The starting design was a 122-residue nanobody directed at an archaeal DUF424 domain-containing protein. Residues are numbered sequentially along each chain, not by an antibody scheme.

Target: MLVRIHEVEQQGFKEIVVALCDTELIGKTLSDDFFVNPRFYQGEHLRNKRALDVIRGASMVNAIGNKSVSFLIKHGFVKENETVRIDGVMHAQIFVVEERRT

Starting nanobody: QVQLQESGGGLVQAGDSLRLSCTTSGSDFDVLNMGWFRQAPGEEREFGASINVNNGKEYADSVKGRFTISRDNAKNTVYLQMNSLKAEDTAVYYCAASLFFDLDEPGGVDYWGQGTQVTVSS

All three binder loops met the target. In CDR1, D28 lay against target V8, D30 formed a salt bridge with helical R39, and V31 touched H6 and F40. In CDR2, N54 rested against target F34 and Y41, hydrogen bonding to Y41 and the backbone of F35. CDR3 covered several target strands: L99 met V8 and E15, F100 met E15, S59, M60 and F95, and F101 also reached F95. Every structure and every effect on binding described here was computed, not measured.

## Variant 1: Y111R

Per the model, Y111R moved binding neither up nor down relative to the starting design. This CDR3 tyrosine had only grazed target V8, E9 and Q10, and arginine similarly brushed Q10 and Q11, while binder D110 came to rest against Q10. One marginal contact seems to have replaced another, and the edit was not kept.

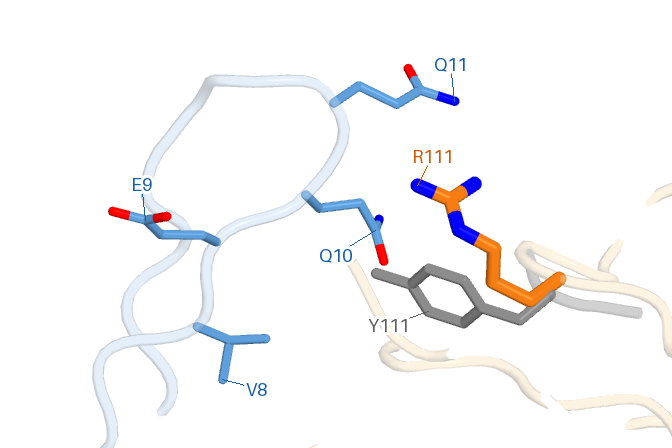
Y111R beside target V8, E9, Q10 and Q11, with the old side chain in gray, the new one in orange and target residues in blue. Each close-up shows one of several predicted models, with close polar atoms joined by dashes; only those that persist from model to model count as bonds in the text.

## Variant 2: V31I and F100M

V31I with F100M read as a probable loss in predicted affinity. Isoleucine kept valine's contacts with target H6 and F40 and added V8. Methionine stayed against S59, M60 and F95 but lost E15. A flexible chain may cover this surface less well than a flat ring, although either edit could have been responsible. Both were dropped.

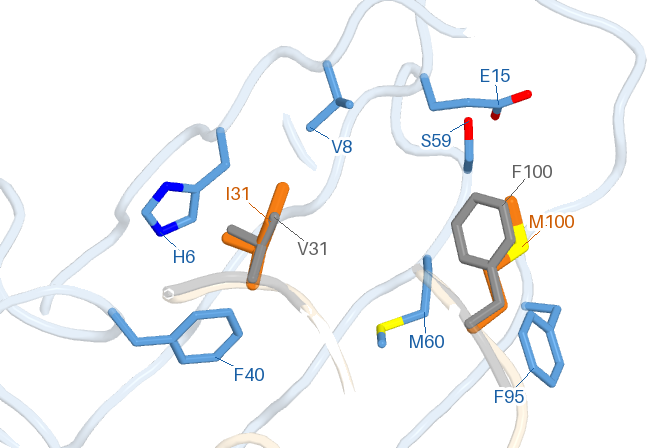
V31I and F100M among target H6, V8, E15, F40, S59, M60 and F95.

## Variant 3: V31T

The predicted interaction between the target and the V31T variant suffered badly. Valine had sat against target H6 and F40, but with threonine the binder could no longer be placed reliably. The two side chains are nearly the same shape, so the likely cost was putting a hydroxyl where a methyl had been sheltered by rings. Valine stayed.

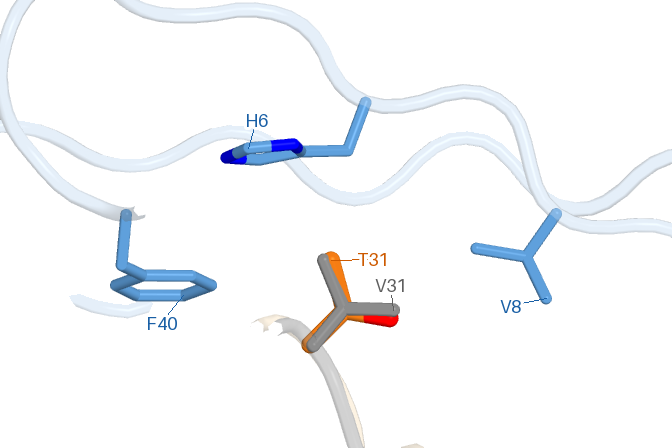
V31T near target H6, V8 and F40.

## Variant 4: N55H

Predicted binding with N55H worsened. The CDR2 asparagine had been in only light contact with target D33 and F35, whereas histidine leaned on F35. The contacts do not explain the loss, but they show that closer packing need not make a better design. The starting design remained the running best.

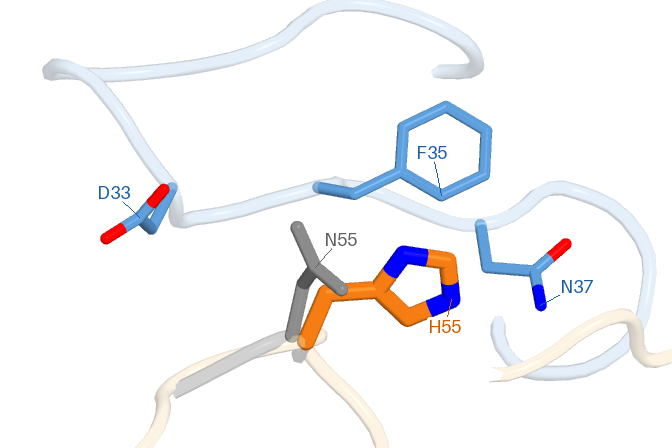
N55H near target D33, F35 and N37.

## Variant 5: F101S

Modelled binding moved upward after F101S. The CDR3 phenylalanine had touched target F95, while serine made no lasting contact with the target. The gain is not evident from the contacts. Perhaps a small polar residue let the loop settle more comfortably while binder F100 continued to cover F95. This variant became the running best.

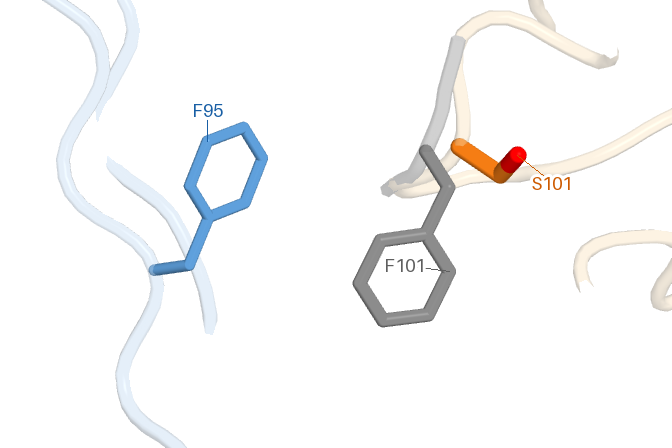
F101S beside target F95.

## Variant 6: D30Q and N55R

D30Q with N55R looked like a large loss in predicted affinity. In the running best, binder D30 paired with target R39, and N55 hydrogen bonded to target D33. The variant had no dependable pose. Glutamine removed the charge that complemented R39, and arginine may have been too long for the site by D33 despite its suitable charge. Their effects could not be separated, and neither was kept.

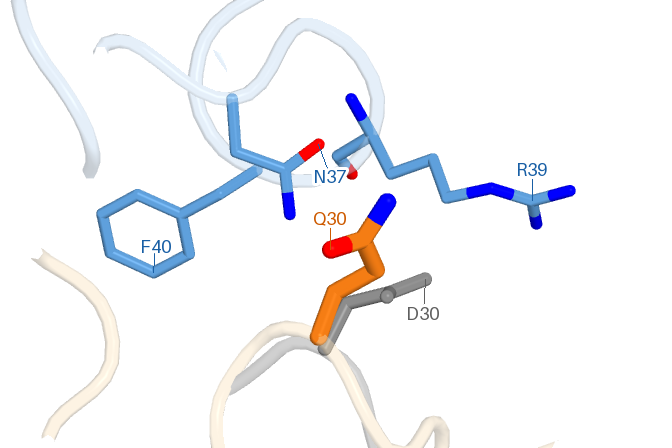
D30Q near target N37, R39 and F40, with the variant laid onto the earlier design's pose.

## Variant 7: D30N and V31T

The computed interaction between the target and the variant carrying D30N and V31T suffered severely. No trustworthy pose emerged to replace the salt bridge to target R39 and the packing against H6 and F40. Asparagine has aspartate's shape without its charge, but V31T alone had already been enough to unsettle the starting design, so this revealed little about position 30. Both edits were discarded.

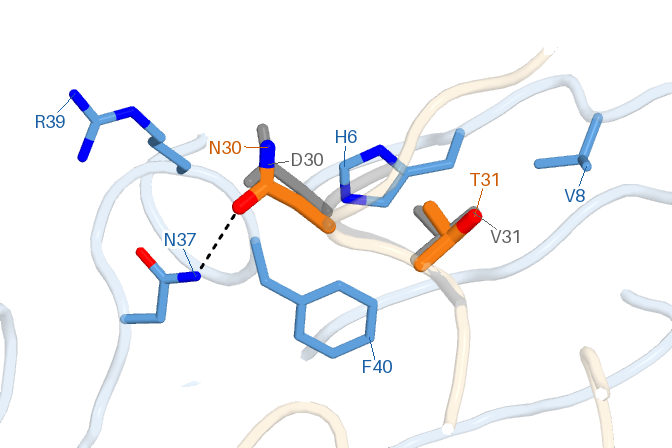
D30N and V31T near target H6, V8, N37, R39 and F40.

## Variant 8: N54I

Predicted binding with N54I worsened sharply. Asparagine had nestled against target F34 and Y41, hydrogen bonding to Y41 and, through both its main chain and its side chain, to the F35 backbone. With isoleucine, the binder's placement became uncertain. A hydrocarbon might seem suited to aromatic neighbours, but it cannot make side-chain hydrogen bonds, which probably mattered more. The edit was dropped.

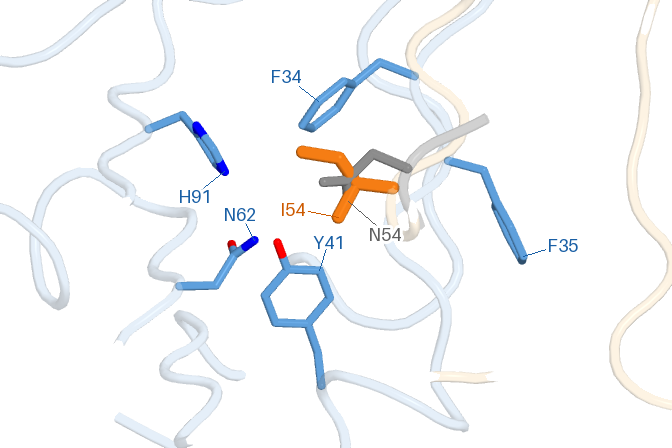
N54I among target F34, F35, Y41, N62 and H91.

## Variant 9: N54H

Per the model, binding fell far below the running best after N54H, and no reliable pose was found. Histidine can donate and accept hydrogen bonds, but its ring is bulkier than an amide and places those groups differently. Polarity alone was apparently not enough to satisfy target F35 and Y41, so asparagine remained.

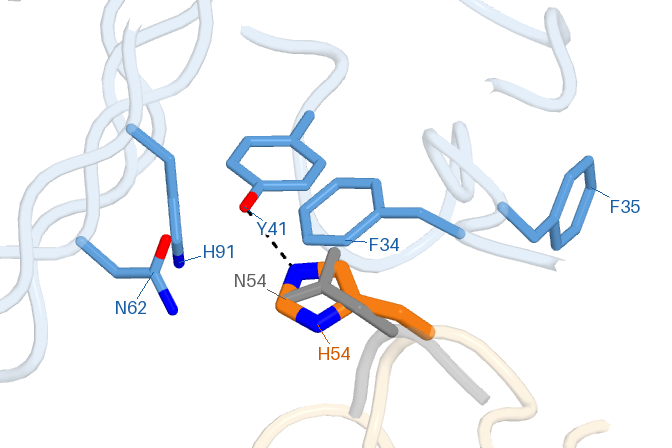
N54H among target F34, F35, Y41, N62 and H91.

## Variant 10: V31F

V31F came out as a probable large loss in computed affinity. Where valine had fitted against target H6 and F40, phenylalanine left the complex without a convincing arrangement. The edit preserved nonpolar character while adding considerable bulk, suggesting that this site limited size as well as polarity. It was not carried forward.

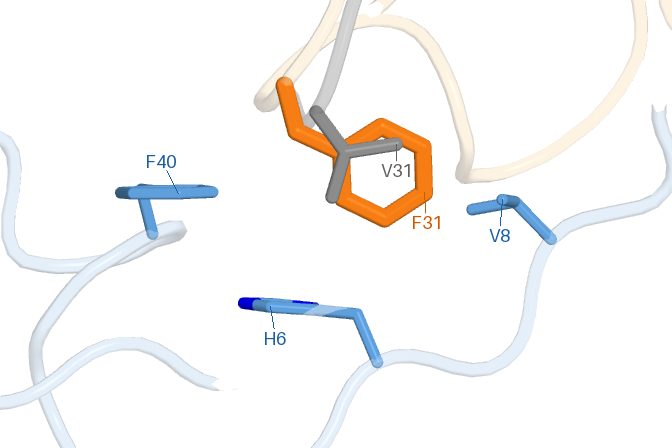
V31F near target H6, V8 and F40.

## Variant 11: L99Y and D110E

The modelled interaction with the target suffered in the variant combining L99Y and D110E. In CDR3, tyrosine kept leucine's contact with target V8 but lost E15. Glutamate kept aspartate's hydrogen bond to target Q10 and also packed against it.

Elsewhere, binder V31 and F100 reached target V17, N54 gained a hydrogen bond to N62, and D28 left V8. The larger side chains may have shifted the binder's seating, but the added contacts brought no net benefit and neither edit could be singled out. Both were dropped.

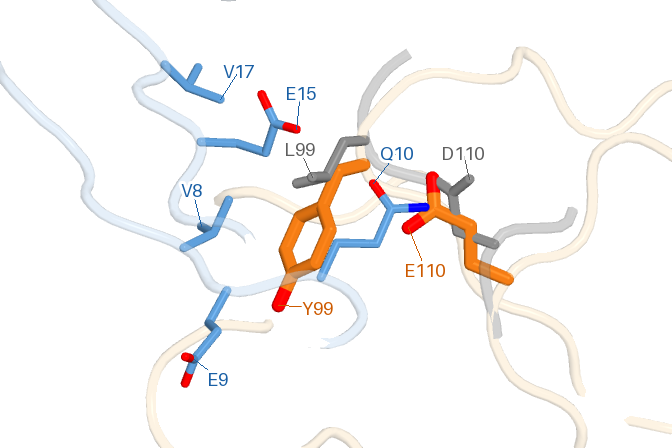
L99Y and D110E near target V8, E9, Q10, E15 and V17.

## Variant 12: L32F

Predicted binding with L32F improved. This CDR1 leucine had made no consistent contact with the target, whereas phenylalanine reached V8, and binder L99 picked up target V17. The larger ring plausibly filled unused space over a nonpolar spot on the strand. L32F joined F101S in the running best.

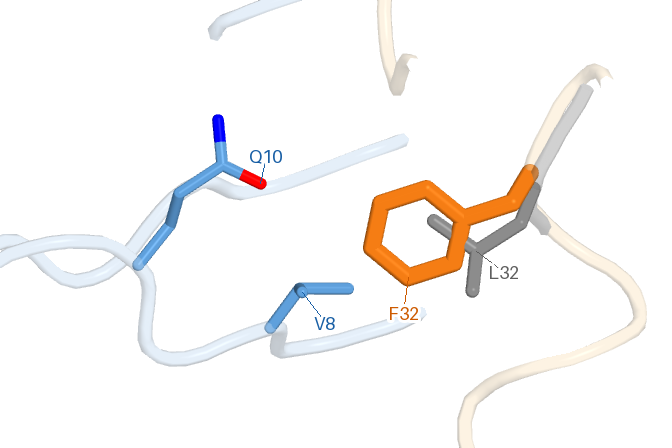
L32F beside target V8 and Q10.

## Variant 13: G56V and Y111E

Computed binding moved upward from the running best after G56V and Y111E. In CDR2, glycine had offered no stable contact, while valine packed against target F34. In CDR3, Y111 had by now been lying against target Q10 and hydrogen bonding to it, and glutamate gave up both interactions.

Binder F32 extended to Q10, D28 hydrogen bonded to target H6, and framework Q1 paired its backbone with that of target E9, while L99 lost V17. New nonpolar packing on F34 is a plausible source of the gain, but so is this wider adjustment, and neither edit was tried alone. Both entered the running best.

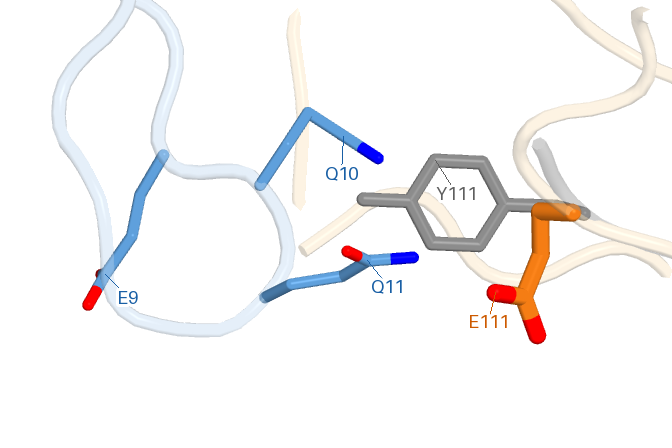
Y111E near target E9, Q10 and Q11.

## Variant 14: V31Y

The predicted verdict on V31Y was a steep loss in affinity. Tyrosine retained valine's contacts with target H6 and F40 and added V8, but binder D28 lost its hydrogen bond to H6. As with phenylalanine, the ring was probably too large, and here it may have disturbed the neighbouring part of CDR1. Valine was retained.

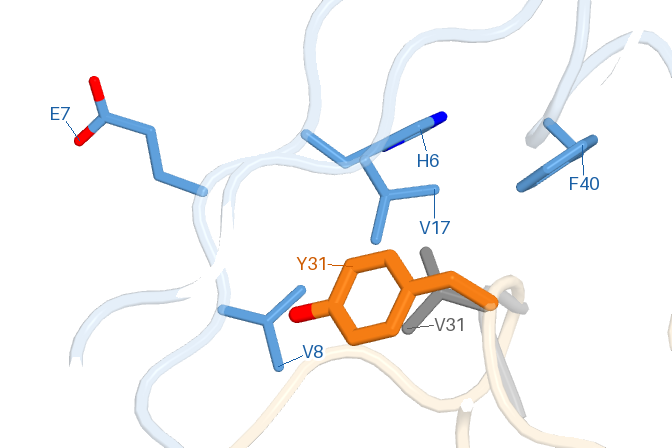
V31Y among target H6, E7, V8, V17 and F40.

## Variant 15: N54D

The predicted interaction between the target and the N54D variant suffered. Aspartate preserved the packing on target F34 and Y41, the hydrogen bond to Y41 and the main-chain pairing with F35. However, the side-chain bond to the F35 backbone disappeared, as did the bond from binder D28 to target H6.

A carboxylate cannot donate a hydrogen bond as an amide does. Asparagine's shape thus seemed sufficient to hold the pose, with its donor needed for the full interaction. The edit was not kept.

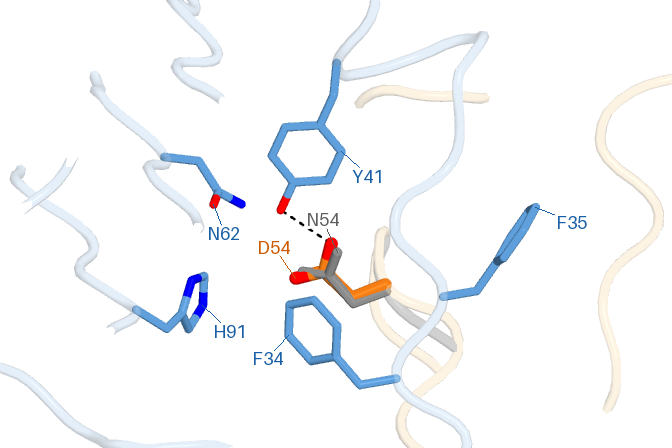
N54D among target F34, F35, Y41, N62 and H91.

## Variant 16: N54G

Modelled binding with N54G worsened greatly, and the binder had no well-defined position. Glycine could in principle still pair with the backbone of target F35, but it removed the side chain that had engaged F34, F35 and Y41, and probably loosened the loop. The running best was unchanged.

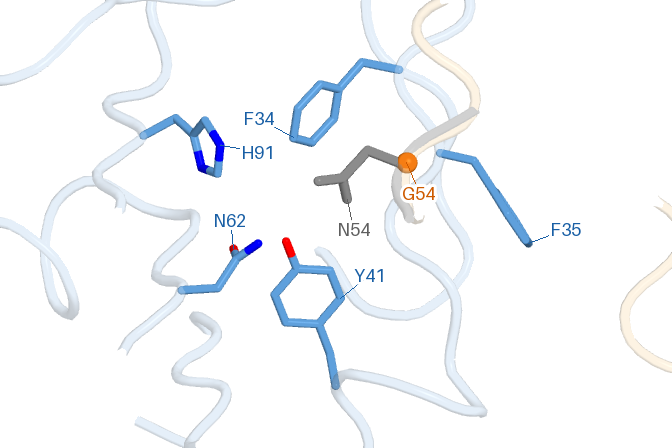
N54G near target F34, F35, Y41, N62 and H91, with the variant laid onto the earlier design's pose.

## The final design and what the target wants

The overall best was variant 13, carrying L32F, G56V, F101S and Y111E. It was predicted to bind far better than the start, with a confidently modelled interface.

Final nanobody: QVQLQESGGGLVQAGDSLRLSCTTSGSDFDVFNMGWFRQAPGEEREFGASINVNNVKEYADSVKGRFTISRDNAKNTVYLQMNSLKAEDTAVYYCAASLFSDLDEPGGVDEWGQGTQVTVSS

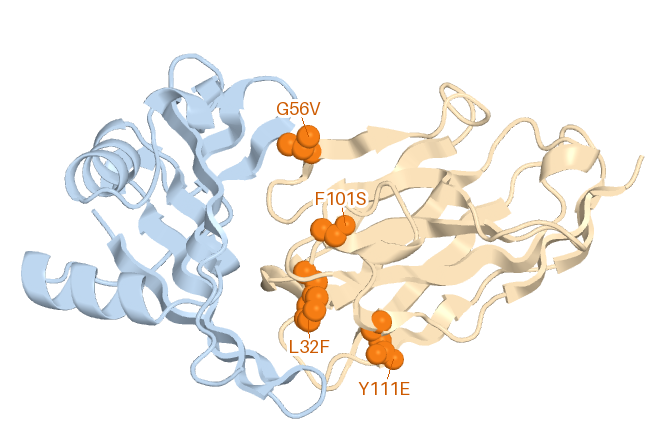
The whole final complex, with the target in pale blue, the binder in pale orange and side chains that differ from the start as orange spheres.

The predictions most clearly favored keeping two binder residues. Position 54 called for asparagine, a compact donor and acceptor suited to target F35 and Y41. Position 31 called for a small nonpolar side chain, with valine the best tried against target H6 and F40.

Around these, the predictions favored an aromatic ring at binder position 32, over target V8 and Q10, and serine over phenylalanine at 101. Valine at 56, against target F34, and glutamate at 111 were favored as a pair. The acidic D30 opposite target R39, L99 against V8 and E15, and F100 over M60 and F95 also appeared worth keeping, though they were only edited in combinations. Binder Q1, D28 and V53, the last resting on target F40, completed the interface but were never varied.

The edits to avoid, according to the predictions, were a hydroxyl or an aromatic ring at 31, any of the tested replacements at 54, and histidine at 55. Extra contacts alone were a poor guide: added bulk was favored where there seemed to be room for it and disfavored where the existing side chain already fitted.